# A minibinder against a DUF1788 protein

The surface we are looking at belongs to a DUF1788 domain-containing protein from Bacilli. At one end, helices present a hydrophobic patch with charged side chains around its rim. At the other, loops and a strand expose tyrosine and proline rings beside a cluster of charges. An 84-residue minibinder covers both regions.

Here is the target: MTENIKVRIEHLKEKMDDPKFQHNEGLSNEVGYYVFDYPADQELYMRKQIDKIQESPLAARVNLKVFDIYDIMMHLLKDQEKYTGSDPIPILEDIEKNQGFDVLIEQINNILEMSENNNLIVGYIKERIPEGDGQCIVFLTGLGKVYPIIRAHKILNTMHQVLDNNPVVMFYPGNYDEMSLRAFGEIKDQNYYRAFRID

And here is our starting binder: MEELKKRLKKVADKLFILNLFKFGKAIAAGEEDGEEYKEFEKIMSQNSALAMIVADGFFEDEEFSEEEIEEMIEELEKVLEENE

Predicted complex (target, then binder):
């Protein structure tokens, strides 16, 4: 298992260094969205490997941008303090205690505007990547940590509609097959997209 | 199987709650870069990923037996208890 992942990481690095991958060339009418799936019990190993890539000369050459979705969520929640004058986290804690988890989830999703395709998470990422094709490679991490607030298919679907100029690699802790690519949860008939598995 | 799914959902919900409030407290105290919080975050990252895969409907692909699911739930419940 770990040896197979090591080989797949080397293949990912080769693809990252390829100008055709960097500029989404050869994809026809598809966007450069990719999934690197791995067993959930390898989460800490994968974190170390992503850190190594981030610190490597390759990352500087391709202008690698790494976004942990959980860190973005927490930043956006804490950022509410600028507008309300209070730390939102104790307020959310009181909501959970008094009104339950479903109300907490609703409040978080409202704050993040998750009913919108151009939500605050997508906006955060868009502000931090360069404009134009082939200007960076994007890694998405932290999908387990935002469960069950934000499901992976929602992230892919909303980002696909807004961030289509640069390759995006989603690191997914699980077994990701092609049927999951089309109907990863609720997206079946409308905003169909295709994410290519990195093997 | 439906009872195991409900039980797992509850554990996943509580793991998220624990993550959220521990992180919020660490930031408020200026300790989010400290070793104690970072070790906690690593443990929760591993277990949240596991909870996501098991709870998100992969039961219907029959990758896991009910016994395996119950063992996963018990491990997640133990993690939750140890870190509350």
């Amino acid at each position: 298992m770990t040896e197979n992942i090591k080989v797949r990481i080397e293949h990912l690095k080769e693809k990252m260094d390829d100008p055709k991958f960097q500029h989404n060339e050869g994809l026809s009418n598809e966007v450069g969205y990719y999934v690197f799936d791995y067993p959930a019990d390898q989460e800490l190993y994968m974190r170390k490997q992503i850190d190594k890539i981030q610190e490597s000369p390759l990352a500087a050459r391709v202008n690698l941008k790494v976004f942990d979705i959980y860190d973005i969520m927490m930043h956006l929640l804490k950022d509410q303090e600028k507008y309300t004058g209070s730390d939102p986290i104790p307020i959310l804690e009181d909501i959970e205690k008094n009104q339950g988890f479903d109300v907490l989830i609703e409040q978080i999703n409202n704050i993040l505007e998750m009913s919108e395709n151009n939500n605050l998470i997508v906006g955060y990422i868009k502000e931090r990547i360069p404009e134009g094709d082939g200007q960076c490679i994007v890694f998405l991490t932290g999908l387990g940590k935002v469960y069950p607030i934000i499901r992976a298919h929602k992230i892919l679907n909303t980002m696909h509609q807004v961030l289509d100029n640069n390759p995006v690699v989603m690191f997914y802790p699980g077994n990701y097959d092609e049927m999951s690519l089309r109907a990863f949860g609720e997206i079946k008939d409308q905003n169909y997209y295709r994410a290519f598995r990195i093997d | 199987m439906e009872e195991l799914k409900k039980r797992l959902k509850k554990v996943a919900d509580k793991l998220f709650i624990l993550n959220l409030f521990k992180f919020g407290k660490a930031i408020a105290a200026g300790e989010e870069d400290g070793e104690e919080y970072k070790e906690f975050e690593k443990i929760m990252s591993q277990n949240s990923a596991l909870a996501m895969i098991v709870a998100d409907g992969f039961f219907e692909d029959e990758e896991f037996s009910e016994e395996e699911i119950e063992e996963m739930i018990e491990e997640l419940e133990k993690v939750l208890e140890e870190n509350e």

All the structures and binding effects here are computed rather than measured, so they may be mistaken.

The binder's first helix lays F16, L20 and F21 on the hydrophobic patch, which includes target M74, L92 and F101. On its second helix, E41 forms salt bridges with target R47 and K145, while M52 rests against target Y147, Y172 and P173. We compare each candidate with the parent sequence, meaning the best design so far.

## The hydrophobic patch and its rim

We begin with F21H+E41W+A51M, which is predicted to bind worse. In the parent sequence, binder F21 nestles among target I89, L92, E93 and E96, whereas binder A51 has no steady contact. The candidate cannot be placed reliably on the target, so we can only infer a cause: histidine is more polar than phenylalanine, and tryptophan cannot make the salt bridges of binder E41.

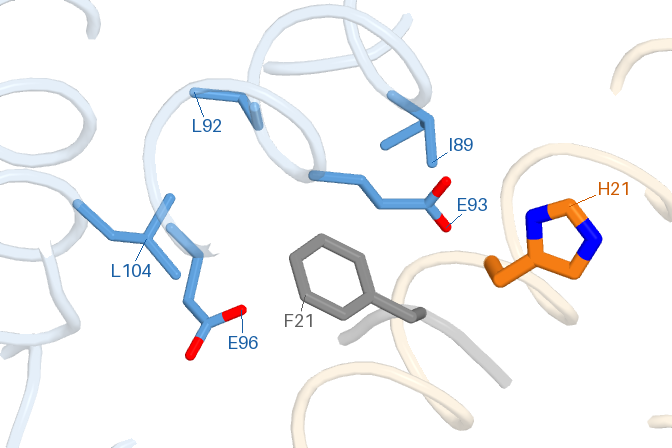
F21H beside target I89, L92, E93 and E96, with the old side chain gray, the new one orange and target residues blue. In every panel, a dashed line is a polar contact in that particular model; the text counts only contacts that most of the models share.

With F21A alone, predicted affinity decreases sharply. No dependable complex emerges, but a methyl group presumably cannot fill the ring's place against target I89 and L92. Here we can attribute the loss to one position.

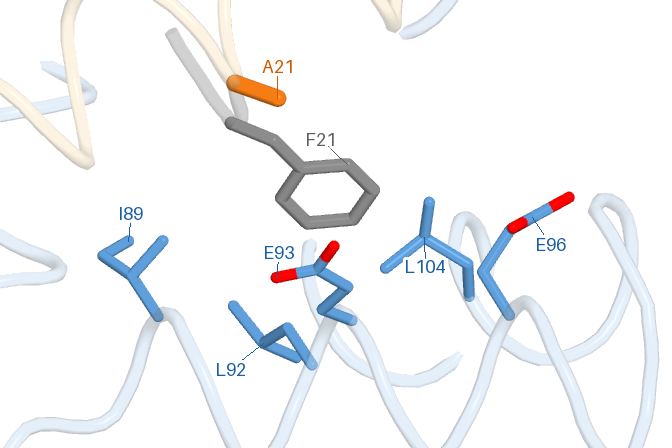
F21A laid onto the parent pose, near target I89, L92 and L104.

For F21R+I27D, predicted binding is weaker. Both mutations put a charge in place of a nonpolar contact, since binder I27 ordinarily leans on target K78. Aspartate might in principle pair with that lysine, but the modelled placement is too uncertain to tell.

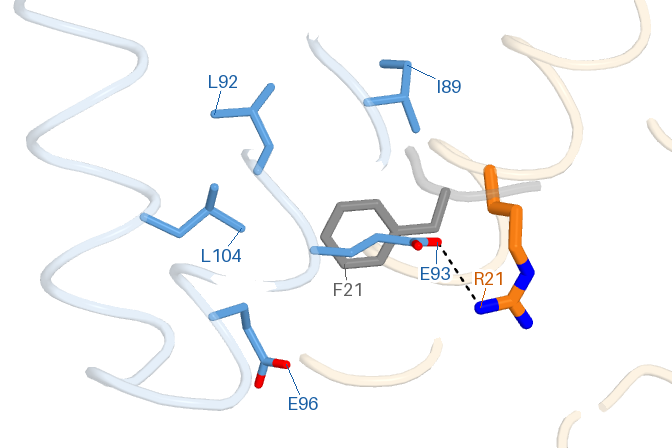
F21R with target I89, L92, E93 and E96.

Next, L20N+Q46F+M52L is predicted to bind much worse, and its position on the target is unresolved. In the parent sequence, L20 touches target M74 and hydrogen-bonds through its backbone to target Y70, while binder Q46 only grazes the surface. Polar asparagine may suit the patch poorly, although trading binder M52 for a branched leucine could also disturb the fit.

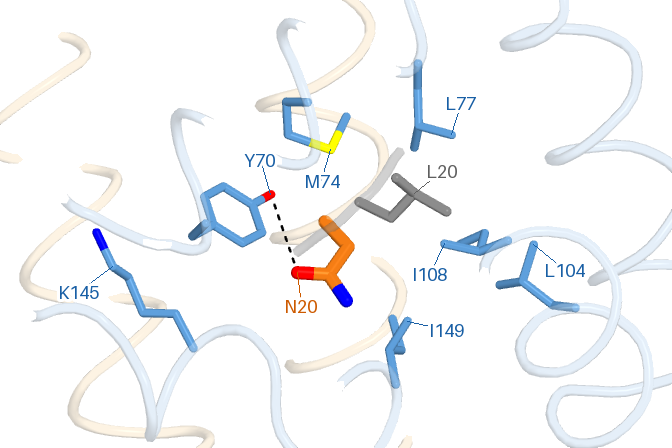
L20N among target Y70, M74, L77 and L104.

Predicted affinity decreases with F16V+L20W+G24R. Binder F16 ordinarily reaches target M73, F101, I108, P148 and I149, and binder G24 just brushes target M74 and I89. Tryptophan and arginine might crowd this face of the helix, but without a trustworthy structure we cannot separate that from the effect of the smaller valine.

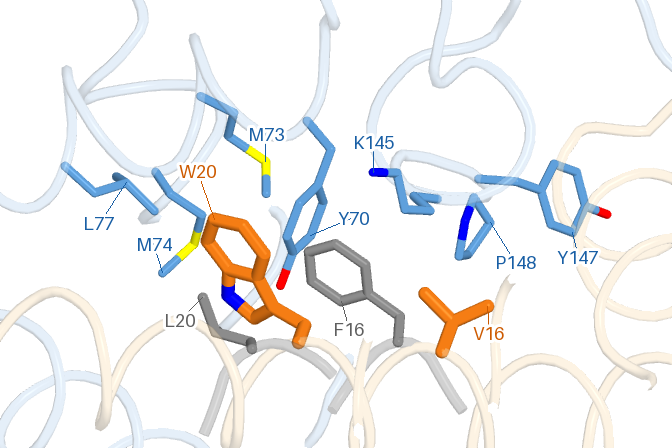
L20W and F16V laid onto the parent pose, near target Y70, M73, M74 and P148.

The candidate D13T+F21D is predicted to bind worse, with no clear binding geometry. Threonine changes a contact with target F101, while aspartate replaces the ring that lies beside target E93 and E96. Lost packing and repulsion between acids are both plausible.

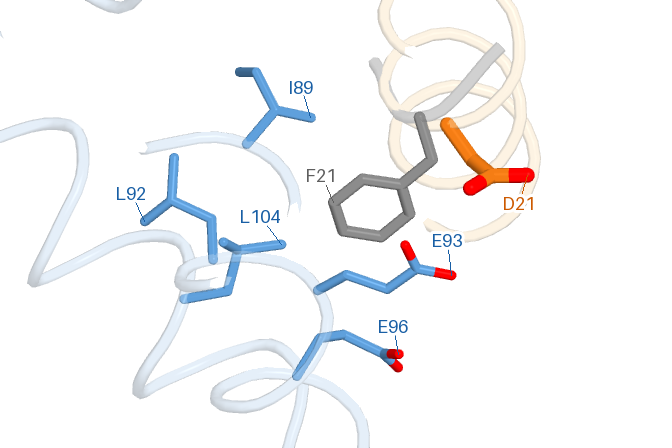
F21D laid onto the parent pose, beside target L92, E93 and E96.

## Aromatic contacts across both helices

With Q46Y+S48H+M52Y, predicted affinity is essentially unchanged. Binder Y46 settles against target D41, which glutamine only skims. Binder H48 replaces serine's faint contacts with packing against target K145 and a hydrogen bond to the backbone of target Y147, and binder I27 gains target M74. Meanwhile, binder Y52 keeps target Y147 but trades Y172 and P173 for P148. Gains and losses may cancel, and we keep the parent sequence.

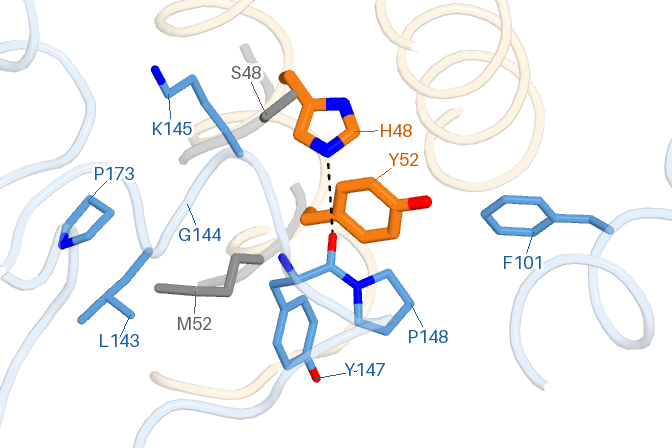
M52Y and S48H with target K145, Y147, P148 and P173.

Now take F21L by itself: predicted binding is much weaker. Leucine is hydrophobic too, yet the binder no longer finds a convincing placement. The site between target I89, L92, E93 and E96 seems to need phenylalanine's size and flat shape as well as its nonpolar character.

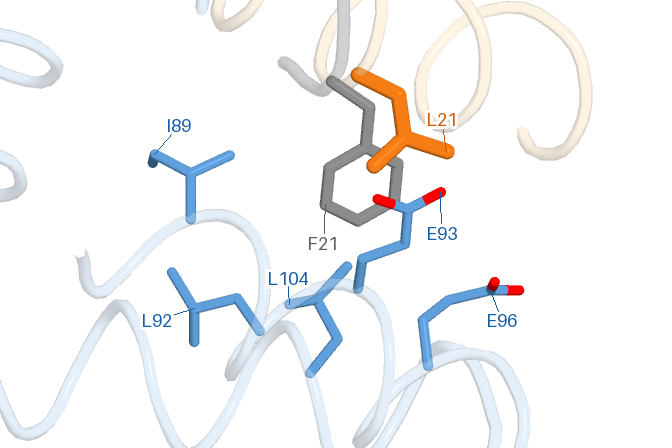
F21L laid onto the parent pose, among target I89, L92, E93 and E96.

D13I+L50I+M52K is predicted to bind far worse. In the parent sequence, D13 meets target F101 and L50 hardly reaches target A40. The new contacts are uncertain, but burying a lysine among target Y147, Y172 and P173 is one likely cost.

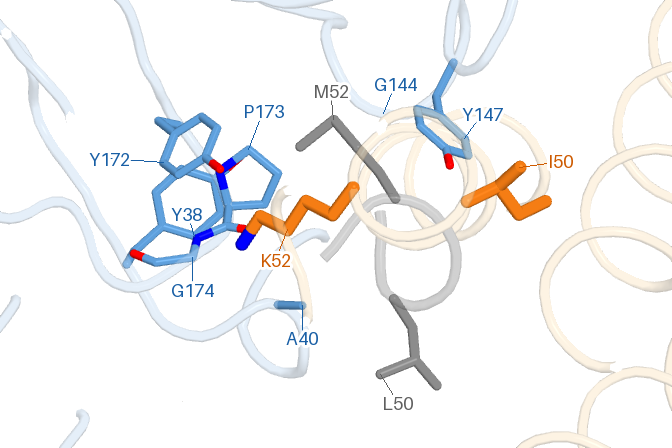
M52K and L50I laid onto the parent pose, near target A40, Y147, Y172 and P173.

With I53A, predicted affinity increases, and this candidate becomes the parent sequence. Isoleucine presses against target P173 and G174, whereas alanine only brushes those residues and target A40. Elsewhere, binder F16 picks up target V146. Perhaps removing a branched side chain beside the target's backbone lets the binder settle more comfortably; alanine also favors a helix.

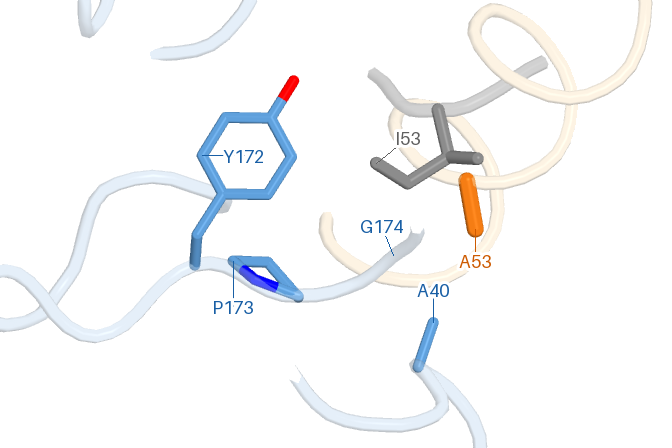
I53A beside target A40, Y172, P173 and G174.

On that background, F16A+A55L is predicted to bind better, so we carry both forward. Binder A16 keeps target F101 but gives up the ring's other contacts, while binder L55 rests on target Y147, which alanine scarcely reaches. Binder F21 gains target L104, binder K25 forms a salt bridge with target E93, and the starting design's bridge from binder D56 to target R151 returns. This suggests a small shift in how the binder sits, though we cannot credit either mutation alone.

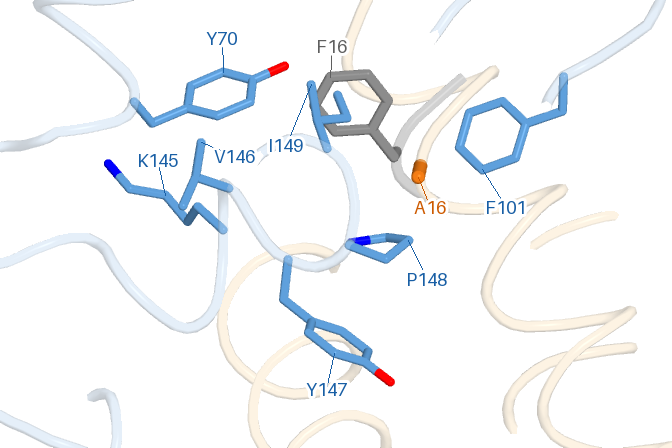
F16A with target F101, V146, P148 and I149.

Predicted binding is stronger with N19M+E41D+M52F, and all three join the parent sequence. Binder M19 lies against target Y70 and K145, where asparagine makes only glancing contact. Binder D41 preserves the salt bridges to target R47 and K145. Binder F52 retains target Y147, Y172 and P173, losing L143 but adding G144 and A152. Nearby, binder Q46 gains target L44, and binder S45 loses its hydrogen bond to target E43. Fuller nonpolar packing is a reasonable explanation, but each mutation's share is unknown.

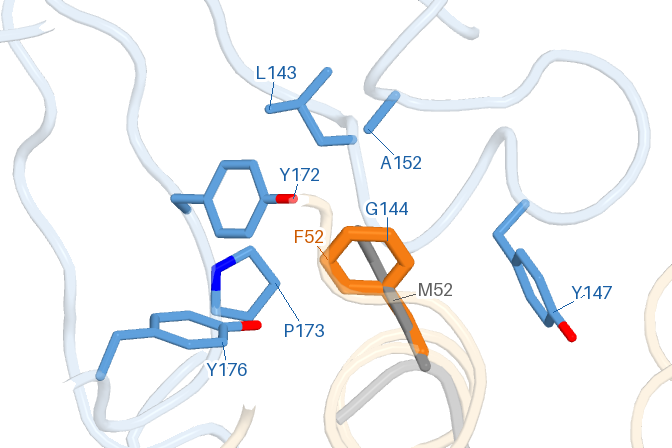
M52F among target G144, Y147, A152, Y172 and P173.

## From the patch to the flanking loops

For F21Y+D41E, predicted affinity decreases steeply, and the complex is poorly defined. Glutamate at binder position 41 makes both salt bridges in earlier designs, so suspicion falls on tyrosine. Its hydroxyl may fit badly where phenylalanine meets target L92 and L104, although this pair does not isolate it.

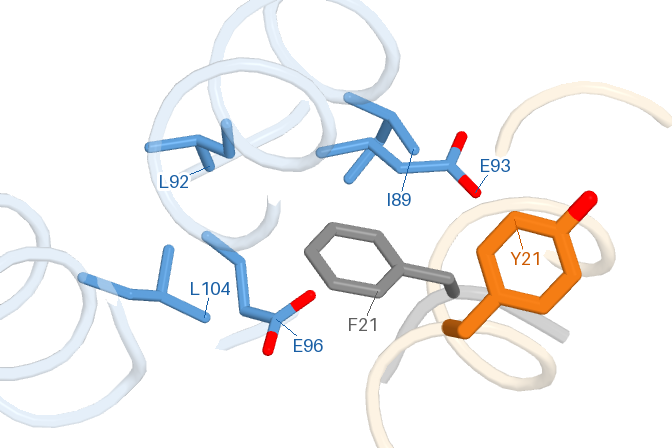
F21Y laid onto the parent pose, near target I89, L92, E96 and L104.

L20E+L55R is predicted to bind much worse. In the parent sequence, L20 covers target M74 and L104, and L55 covers target Y147. We have no reliable view of the replacements, but charged groups are costly to remove from water, which could explain the loss.

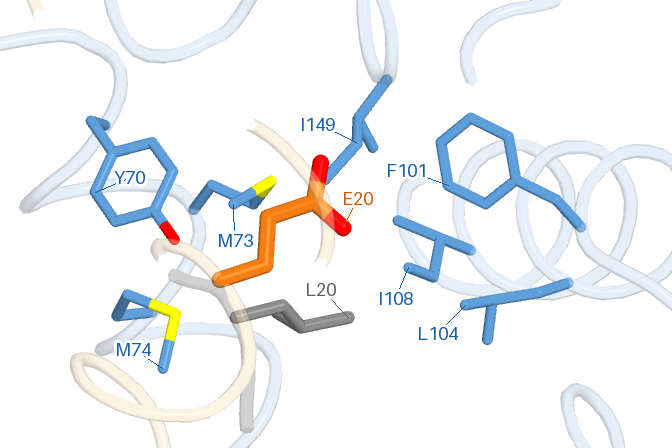
L20E laid onto the parent pose, among target Y70, M74 and L104.

With I27E+L55A, predicted binding is far weaker and the binder's placement is doubtful. Glutamate replaces the isoleucine lying against target M74 and K78, and alanine probably gives up most of the contact with target Y147. Any attraction between glutamate and lysine appears insufficient to compensate.

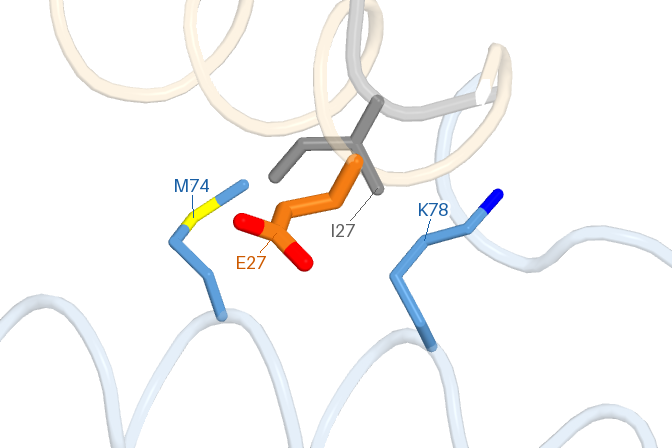
I27E laid onto the parent pose, beside target M74 and K78.

The candidate L55I+F58N is predicted to bind worse. Binder I55 still touches target Y147. In the binder's loop, however, F58 lies against target Y172 and F184, whereas N58 meets target N175, which also gains a backbone-to-backbone hydrogen bond with binder G57. These polar contacts may not repay the lost aromatic packing, though isoleucine's different branching could matter too.

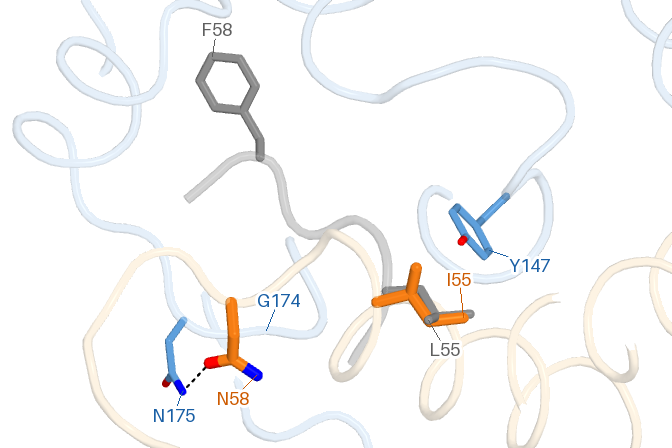
F58N and L55I near target Y147, G174 and N175, with the parent binder laid onto the new pose.

Q46H leaves predicted affinity about the same, and the parent sequence stays. Histidine keeps the contact with target L44 but loses glutamine's contact with target D41 and its hydrogen bond to the backbone of target A40. Those interactions apparently add little, perhaps because water can substitute for them.

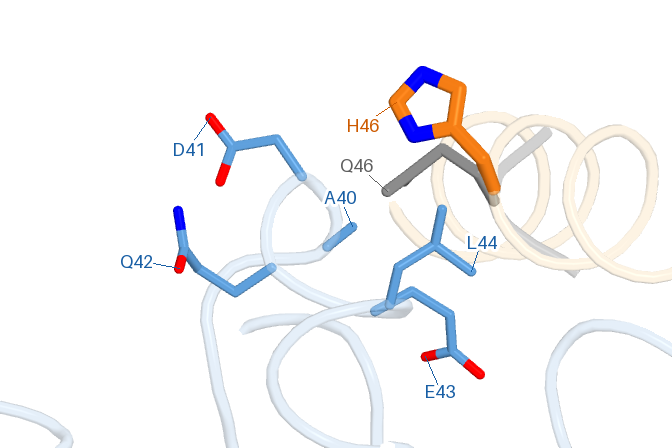
Q46H with target A40, D41, E43 and L44.

## The whole interface

Our best design carries F16A+N19M+E41D+M52F+I53A+A55L. It is predicted to bind far better than the starting binder, and its interface is modelled with confidence.

Here is its sequence: MEELKKRLKKVADKLAILMLFKFGKAIAAGEEDGEEYKEFDKIMSQNSALAFAVLDGFFEDEEFSEEEIEEMIEELEKVLEENE

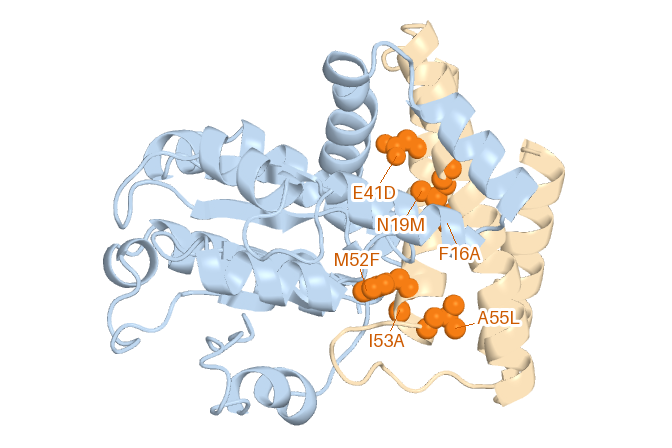
The final complex, with the target pale blue, the binder pale orange and side chains that differ from the start as orange spheres.

So what does this target want from a binder? On the first helix, the predictions most clearly favor phenylalanine at position 21, against target I89, L92 and L104. Alanine and leucine each fall well short there. With less direct evidence, they favor nonpolar side chains at binder positions 19, 20 and 27, spanning target Y70 and M74.

On the second helix and the following loop, the favored combination has phenylalanine at 52, leucine at 55 and phenylalanine at 58, together covering target Y147, Y172, P173 and F184. It also keeps an acid at binder position 41, facing target R47 and K145. Small side chains have their place: alanine is favored over isoleucine at binder position 53, and appears at 16 in partnership with leucine at 55. Binder position 46 is more permissive.

The predictions argue against putting charged or polar groups in place of the main hydrophobic contacts, and against assuming that a larger side chain or an extra hydrogen bond must improve the fit.